User: The target is a DUF3253 domain-containing protein.

Target sequence: MSQLIEDTILVLLSQVRDGESISPNDVAKTIDRENWQRELPKIRAVIIGLARQEKLQVLRKGKPIEPEGFKGVYRVRLPVAE

Starting antibody Fv, numbered sequentially along each chain: VH: EVQLVESGGGLVKPGGSLKLSCTASGFTFSDYDMSWVRQTPEKRLEWVAFISHDGSETYYPDTVKGRFTISRDNAENTLYLQMSSLKSEDTAIYYCARSVLNVLMYWGLGTTLTVSS VL: DIQMTQSPSSLSASLGGRVTITCKASQDIDNRLAWYQHKPGKGPRLLIHYAKTLHPGIPSRFSGSGSGRDYSFSISNLEPEDVATYYCLQFKDGYSFGAGTKLELK

The predicted pose of the binder on its target:
């Protein structure tokens, strides 16, 4: 499950322009369109892990944030230089 | 460690049949769509079959449609390719590959089929 | 069917050099294109997906570009480990591979 979520995130991120972001809802709906909400806790856990490894960035209100302890609406993107 | 190991290749006469297997480990097999891709002696790569993660959809190019059947056993982590009415042009190394959103992300080591009289 | 025309069929370059390989699709594939490295005795290795996105773990000296029907793949700062055959793949409608490019070092 976590490998599928990770692979899905990276493929979806490949489909957007450099610096653009996707939402966790986009990832969830790709994995399970009908019951996507139940995937959100697992997706969040995978995203935190990937962000700790610097493989992606978590954004709130367009700004990168630390992956630990964040709450509320967020998006993700591939790391950008500087 | 993610592994895809193909087996079942060999020498078959034209018109014959053979079934290839691909055993998966190190990941949740039932989460991934799978394909078979072959490399001809001329080093060309050709896609030959696709199956969705739950087995509900299969697709083939016209060159093998009606002769090849892809299937999977998610309980045994195994992908299959049943081939019949084999022709000399089916001689190739056959790879299985896993995919997400149609991107072929990881490939096995290959198994060789030779069709020769 | 979408046909992929890959060129050149082979090339030879020096260590530290740069090479470029092209693929042209018979119709617009909307960046649904991947690049693979293939060495004998191994399965193909994904380098770049969706035309320009570097797959995790692949060195940044590999790059891709293009849109529509016309795509390019480049390797800079060539190393001995880059000796391989390279393929493009469209995944817009079914799968079609380019014919491959064999890279050798001088």
């Amino acid at each position: 499950m976590s490998q599928l979520i990770e692979d899905t995130i990276l493929v979806l991120l490949s489909q957007v322009r450099d610096g653009e972001s996707i939402s966790p809802n986009d990832v969830a709906k790709t994995i399970d369109r009908e019951n996507w909400q139940r995937e959100l806790p697992k997706i969040r856990a995978v995203i935190i892990g990937l962000a700790r490894q610097e493989k992606l960035q978590v954004l709130r209100k367009g700004k990168p944030i630390e992956p630990e302890g964040f709450k509320g609406v967020y998006r993700v993107r591939l790391p950008v230089a500087e | 460690e993610v592994q895809l190991v193909e087996s079942g290749g060999g020498l078959v006469k034209p018109g014959g049949s053979l079934k290839l297997s691909c055993t998966a480990s190190g990941f949740t097999f039932s989460d991934y769509d799978m394909s078979w891709v072959r490399q001809t002696p001329e080093k060309r790569l050709e896609w030959v079959a696709f199956i969705s993660h739950d087995g509900s959809e299969t697709y083939y190019p016209d060159t093998v449609k009606g002769r090849f059947t892809i299937s999977r056993d998610n309980a045994e982590n195994t992908l299959y390719l049943q081939m019949s009415s084999l022709k000399s042009e089916d001689t190739a190394i056959y790879y299985c590959a896993r995919s997400v959103l149609n991107v072929l992300m990881y490939w096995g080591l290959g198994t060789t089929l030779t069709v020769s009289s | 069917d979408i046909q992929m025309t890959q060129s050149p069929s082979s090339l030879s370059a020096s260590l530290g050099g740069r090479v470029t390989i092209t693929c042209k699709a018979s119709q617009d594939i909307d960046n649904r294109l991947a690049w693979y490295q293939h060495k004998p005795g191994k399965g193909p290795r994904l380098l770049i997906h969706y035309a320009k996105t570097l797959h995790p773990g692949i060195p940044s000296r590999f790059s891709g570009s293009g849109s529509g029907r016309d795509y390019s793949f480049s390797i800079s700062n060539l190393e001995p480990e880059d000796v391989a055959t390279y393929y493009c793949l469209q995944f817009k409608d079914g799968y079609s591979f380019g014919a491959g490019t064999k890279l050798e070092l001088k």

Expert: All structures and binding effects here are computed rather than measured, and may be mistaken.

User: The first round makes VH D31->G in CDR-H1 and VL T53->S in CDR-L2. The aspartate hydrogen-bonds to the backbone of target M1 and rests on L4, while the threonine meets target S14. Is this a gain or a loss for binding?

Expert: A predicted gain, so this variant becomes the parent. Both smaller residues only graze the target, and VH R98 loses a hydrogen bond to target Q3. The contacts don't explain the improvement.

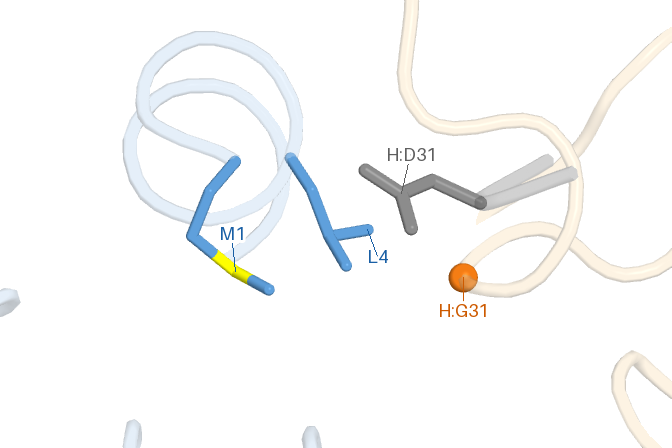
VH D31->G near target M1 and L4, with old side chains gray, new ones orange and target residues blue. Throughout, dashed lines are the polar contacts of just the one model drawn; some don't hold up in repeat predictions, and the text doesn't count them.

User: Evaluate VL Y50->E with VL K52->R, both in CDR-L2. The tyrosine lies against target S14 and Q15, hydrogen-bonding to Q15, and the lysine forms a salt bridge with target D18. Better, worse or equivalent?

Expert: A far worse binder in the prediction, so the parent stays. The variant finds no reliable placement on the target, leaving no contacts to interpret.

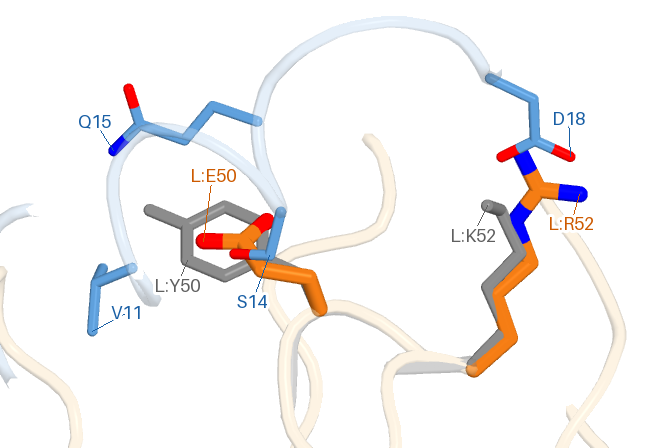
VL Y50->E and K52->R, overlaid on the parent's pose, near target S14, Q15 and D18.

User: Does it bind better with VL Y50->E and VH H53->K? The tyrosine still meets target S14 and Q15, and the CDR-H2 histidine has no steady contact.

Expert: Yes, it is predicted to, and both changes carry forward. The glutamate keeps the tyrosine's contacts, including the hydrogen bond. The long lysine reaches the backbone of target T30 and I31, whose carbonyls can accept its hydrogen bonds. That added anchor plausibly helps, though neither change is isolated.

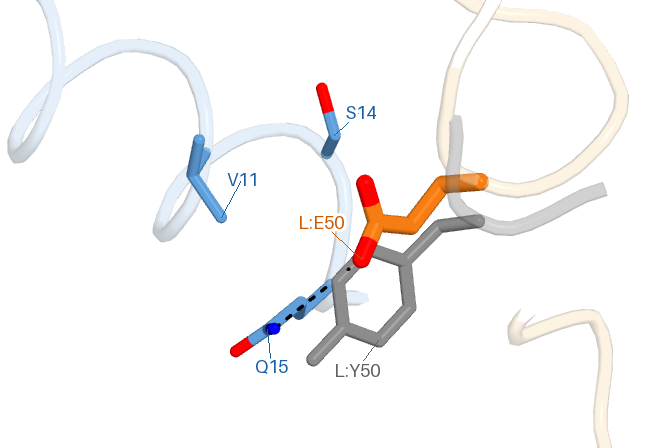
VL Y50->E beside target V11, S14 and Q15.

User: Should I expect a boost from VH V103->I and VL E50->I? The CDR-H3 valine sits on target V11, and the glutamate touches target S14 and hydrogen-bonds to Q15.

Expert: No, expect a steep decline; the parent stands. Both isoleucines keep the packing, but the hydrogen bond goes, as do the VL K52 salt bridge and the contacts of VH V100 with target T8 and VL H49 with target V11. Extra bulk near V11 may disturb the fit.

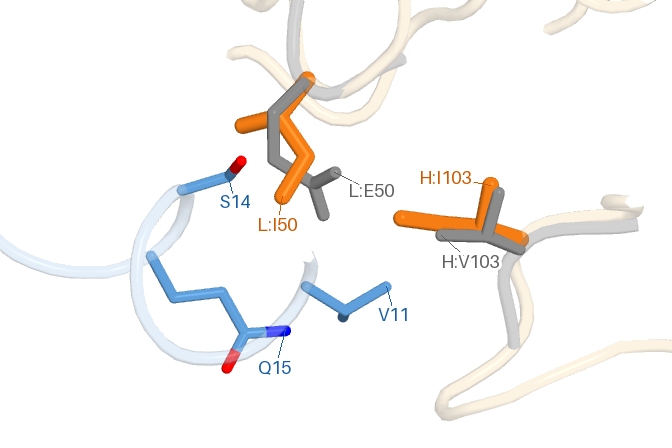
VL E50->I and VH V103->I around target V11, S14 and Q15.

User: Does binding get worse or better with VL H49->I and VL H55->F? The first, a framework residue, touches target V11; the second, in CDR-L2, has no steady partner.

Expert: Better, by the prediction, making this the new parent. The isoleucine spans target L10, V11 and S14, the phenylalanine settles on L10, and VH Y32 gains packing against target D7. Nonpolar side chains probably bury this greasy stretch of helix better than histidines do.

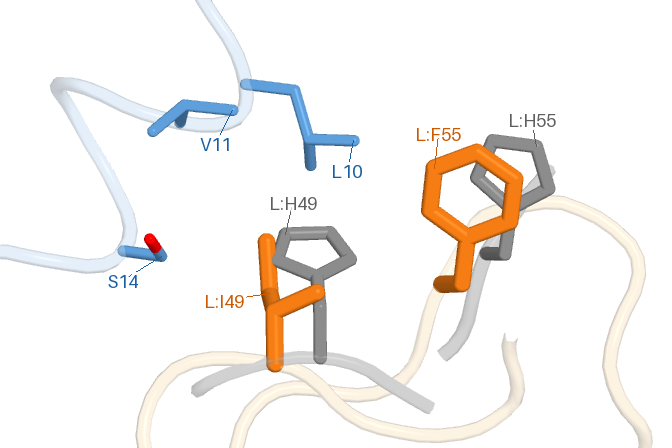
VL H49->I and H55->F with target L10, V11 and S14.

User: Would VH Y32->F and VH L101->M compromise the hold? The CDR-H1 tyrosine lies against target L4 and D7 and hydrogen-bonds to D7 and the L4 backbone. The CDR-H3 leucine covers target V11, L12 and T30.

Expert: Yes, the modelled hold weakens sharply, and neither is kept. Methionine preserves the leucine's contacts. Phenylalanine touches target Q3 and L4 but makes neither hydrogen bond, and VL I49 leaves target L10 and V11. The missing hydroxyl is the likelier cause.

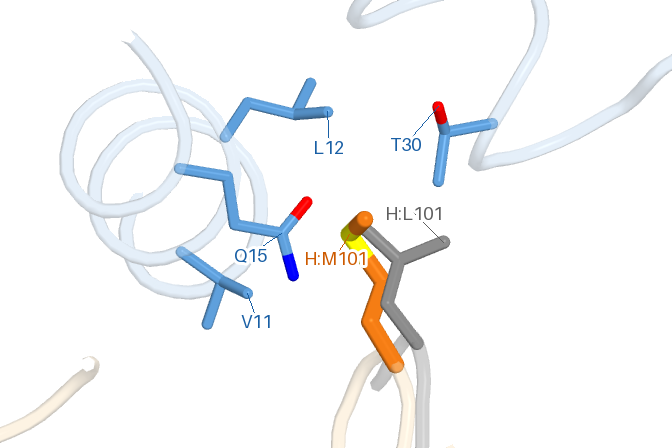
VH L101->M among target V11, L12, Q15 and T30.

User: Is VH Y32->F with VL K52->R a gain or a loss? The tyrosine bonds to target L4 and D7, while the lysine now just brushes target D18.

Expert: A large predicted loss, leaving the parent in place. Arginine bridges to D18 and bonds to the backbone of target V16, but phenylalanine retains only packing on L4. VL I49 and F55 both lose target L10, suggesting the tyrosine helps seat the whole interface.

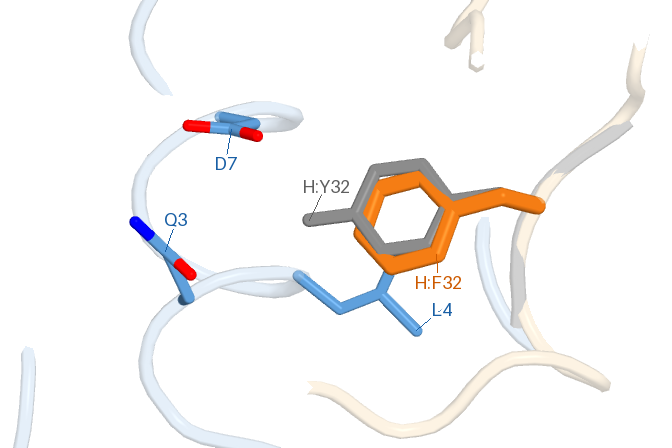
VH Y32->F near target Q3, L4 and D7.

User: How does VH Y32->F rate alongside VH N102->D? The tyrosine holds target L4 and D7; the CDR-H3 asparagine has no stable contact.

Expert: As a far worse binder in the model, so it is dropped. The aspartate finds no partner either. The ring still meets L4 and D7, which suggests that packing cannot replace the tyrosine's hydrogen bonds.

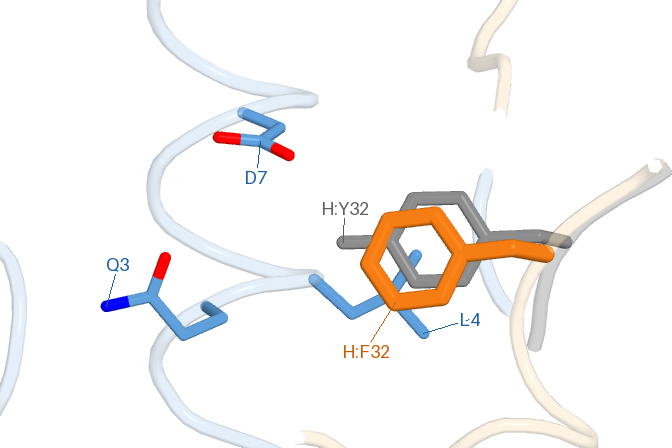
VH Y32->F with target Q3, L4 and D7.

User: Does it bind better with VH L101->M and VL K52->R together? The leucine covers target V11, L12 and T30, and the lysine grazes target D18.

Expert: No, predicted binding is about the same, and the parent remains. Methionine covers the same residues, and arginine's salt bridge to D18 brings no evident benefit. Tolerance of this pair points to VH Y32->F as the trouble when each accompanies it.

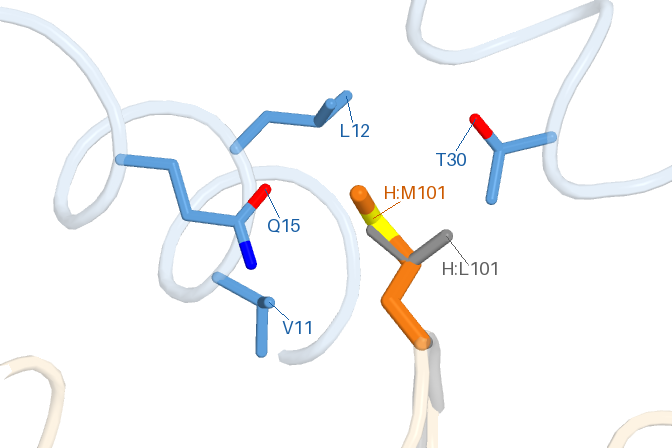
VH L101->M beside target V11, L12, Q15 and T30.

User: Should VL E50->L and VL S53->I boost binding? The glutamate contacts target S14 and hydrogen-bonds to Q15, and the serine scarcely reaches S14.

Expert: No, expect much the same binding, so the parent is retained. Leucine lies against S14 and Q15 without the hydrogen bond, and isoleucine adds packing on S14. Either that bond matters little or the added packing offsets its loss.

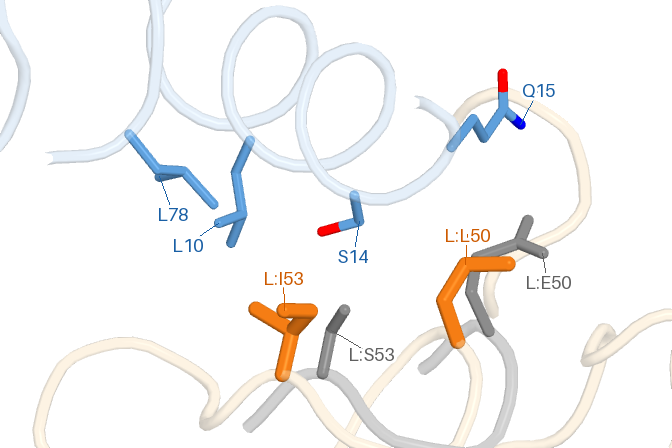
VL E50->L and S53->I near target L10, S14, Q15 and L78.

User: Is binding worse or better with VH G31->R and VH Y106->T? The glycine grazes target L4, and the CDR-H3 tyrosine lightly touches target Q3 and D7.

Expert: Much worse, according to the model; both are set aside. Arginine meets L4, bonds to the backbone of target I31 and bridges to target E39, while threonine has no steady contact. VH Y32 loses its packing on D7, so a bulky neighbor may unsettle it despite the new bonds.

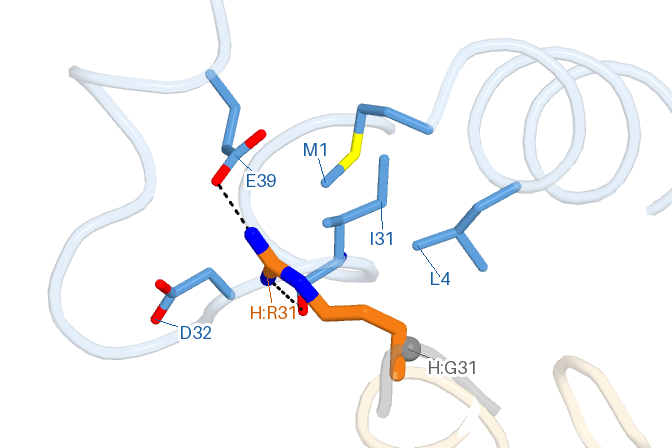
VH G31->R among target M1, L4, I31, D32 and E39.

User: Would VH K53->H and VH M105->L compromise the hold? The lysine bonds to the backbone of target T30 and I31, and the CDR-H3 methionine lies across target D7 and V11.

Expert: Yes, a weaker hold is predicted, so the parent stays. Histidine loses both bonds, and leucine keeps D7 but misses V11. Both replacements are shorter, and either loss of reach could be responsible.

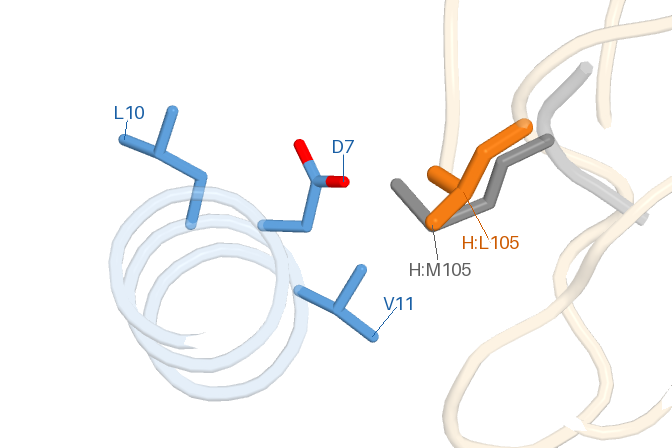
VH M105->L beside target D7, L10 and V11.

User: Gain or loss for VH Y32->F with VL F55->K? The tyrosine bonds to target L4 and D7, and the VL phenylalanine rests on target L10.

Expert: A large computed loss, and neither carries forward. Lysine still touches L10, and the new ring meets target Q3, L4 and D7 without hydrogen bonds. The absent hydroxyl is again suspect, though a charge beside L10 may add to the cost.

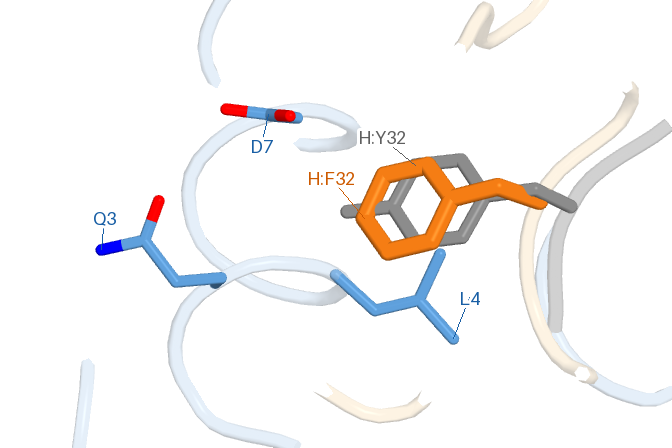
VH Y32->F against target Q3, L4 and D7.

User: Evaluate VH Y32->M and VL E50->D. The tyrosine's hydrogen bonds go to target L4 and D7, and the glutamate's to target Q15.

Expert: A far worse predicted binder; the parent holds. Methionine touches only L4, and the shorter aspartate gives up Q15 to bond with target S14. Like phenylalanine, methionine lacks a hydroxyl for D7, which probably contributes.

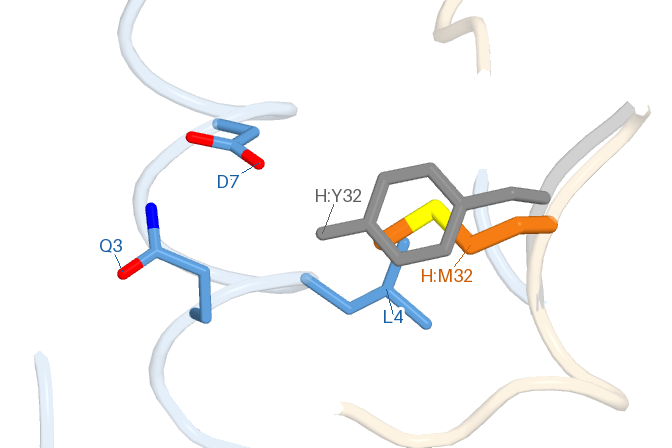
VH Y32->M near target Q3, L4 and D7.

User: Does it bind better with VH G31->M and VL I49->M? The glycine skims target L4, and the isoleucine spans target L10, V11 and S14.

Expert: No, far worse in the prediction, so both are discarded. VH M31 packs against L4, but VL M49 misses V11. As with arginine at VH 31, VH Y32 loses packing on target D7. Crowding there and poorer coverage of V11 are both plausible causes.

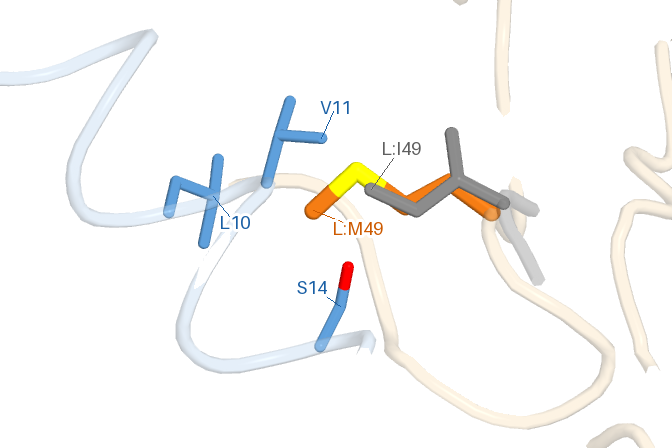
VL I49->M beside target L10, V11 and S14.

User: Should I expect a boost from VH L101->S and VL P56->A? The leucine covers target V11, L12 and T30, and the CDR-L2 proline sits on target L10.

Expert: No, expect a decline, with no new parent. Serine only brushes target V11, Q15 and T30, and alanine hardly reaches L10. The smaller side chains probably leave nonpolar surface uncovered.

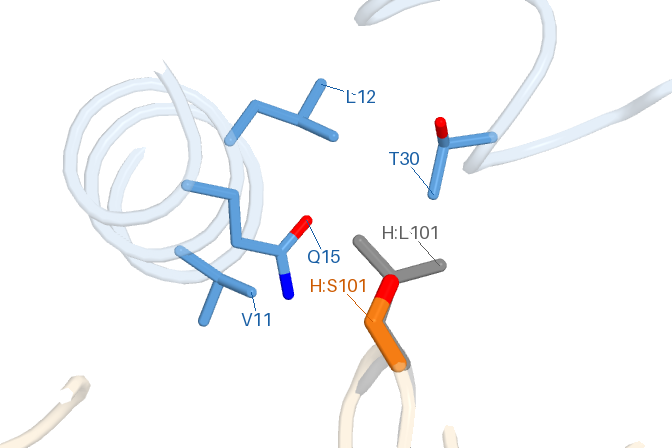
VH L101->S among target V11, L12, Q15 and T30.

User: Worse or better with VH Y106->R and VL P56->A? The tyrosine grazes target Q3 and D7, and the proline meets target L10.

Expert: Neither, by the prediction, and the parent is kept. Arginine finds no steady partner, alanine skims L10, and VL S53 gains contact with target S14. Both positions look tolerant, which casts suspicion on VH L101->S and VH G31->R in the earlier pairings.

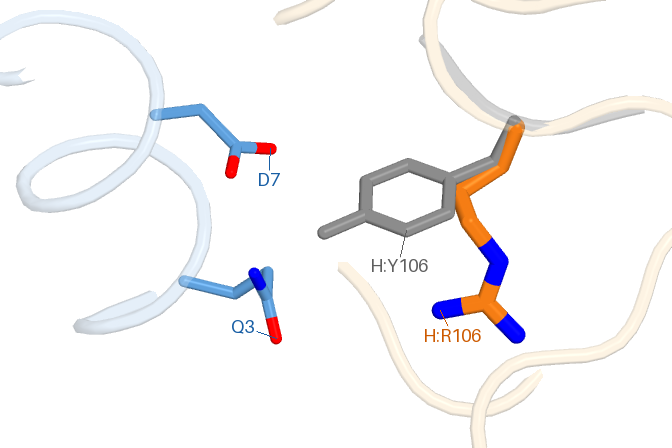
VH Y106->R near target Q3 and D7.

User: Would VH Y32->R and VL I49->L compromise the hold? The tyrosine bonds to target L4 and D7, and the isoleucine covers target L10, V11 and S14.

Expert: Yes, severely in the model, so neither is adopted. No dependable binding arrangement emerges. Arginine could in principle pair with D7, but nothing shows it doing so, and the two effects cannot be separated.

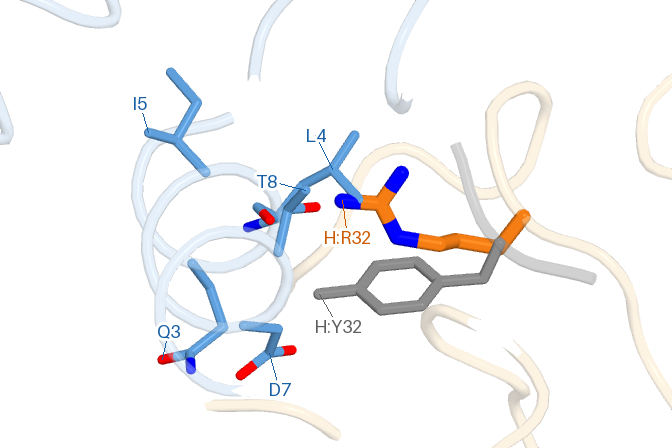
VH Y32->R, overlaid on the parent's pose, near target Q3, L4, D7 and T8.

User: Which design is best overall?

Expert: The parent from round five, carrying VH D31->G and H53->K, and VL H49->I, Y50->E, T53->S and H55->F. It is predicted to bind far better than the start, with moderate confidence in the interface.

Its sequence: VH: EVQLVESGGGLVKPGGSLKLSCTASGFTFSGYDMSWVRQTPEKRLEWVAFISKDGSETYYPDTVKGRFTISRDNAENTLYLQMSSLKSEDTAIYYCARSVLNVLMYWGLGTTLTVSS VL: DIQMTQSPSSLSASLGGRVTITCKASQDIDNRLAWYQHKPGKGPRLLIIEAKSLFPGIPSRFSGSGSGRDYSFSISNLEPEDVATYYCLQFKDGYSFGAGTKLELK

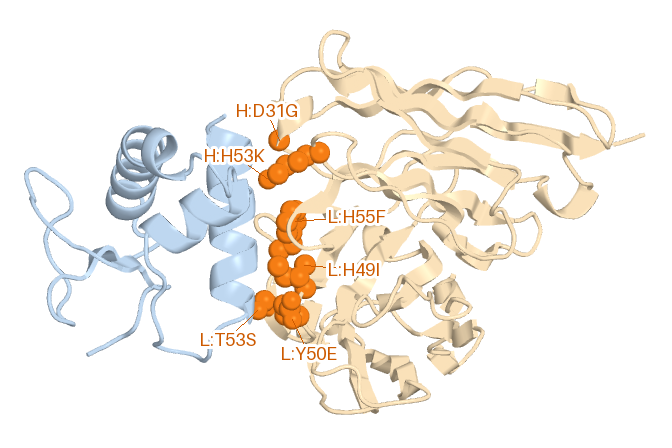
The final complex, with the target pale blue, the binder pale orange and changed side chains as orange spheres.

User: What does this target want from a binder?

Expert: The predictions favor polar anchors around a nonpolar core. Tyrosine at VH 32 hydrogen-bonds to target D7 and the L4 backbone, and every variant replacing it fares far worse. VH R98 also pairs with D7, while lysine at VH 53 reaches the backbone of target T30 and I31.

The core, target L10, V11 and L12, favors close-fitting hydrophobic side chains: leucine or methionine at VH 101, valine at VH 103, methionine at VH 105, isoleucine at VL 49 and phenylalanine at VL 55. VL 50 accepts glutamate or leucine beside target Q15, and VL 53, VL 56 and VH 106 appear more forgiving.

Since all changes come in pairs, individual preferences are inferences. With that caveat, the predictions favor avoiding bulk at VH 31, a small polar residue at VH 101, and any loss of the VH Y32 hydrogen bonds or the packing around target V11.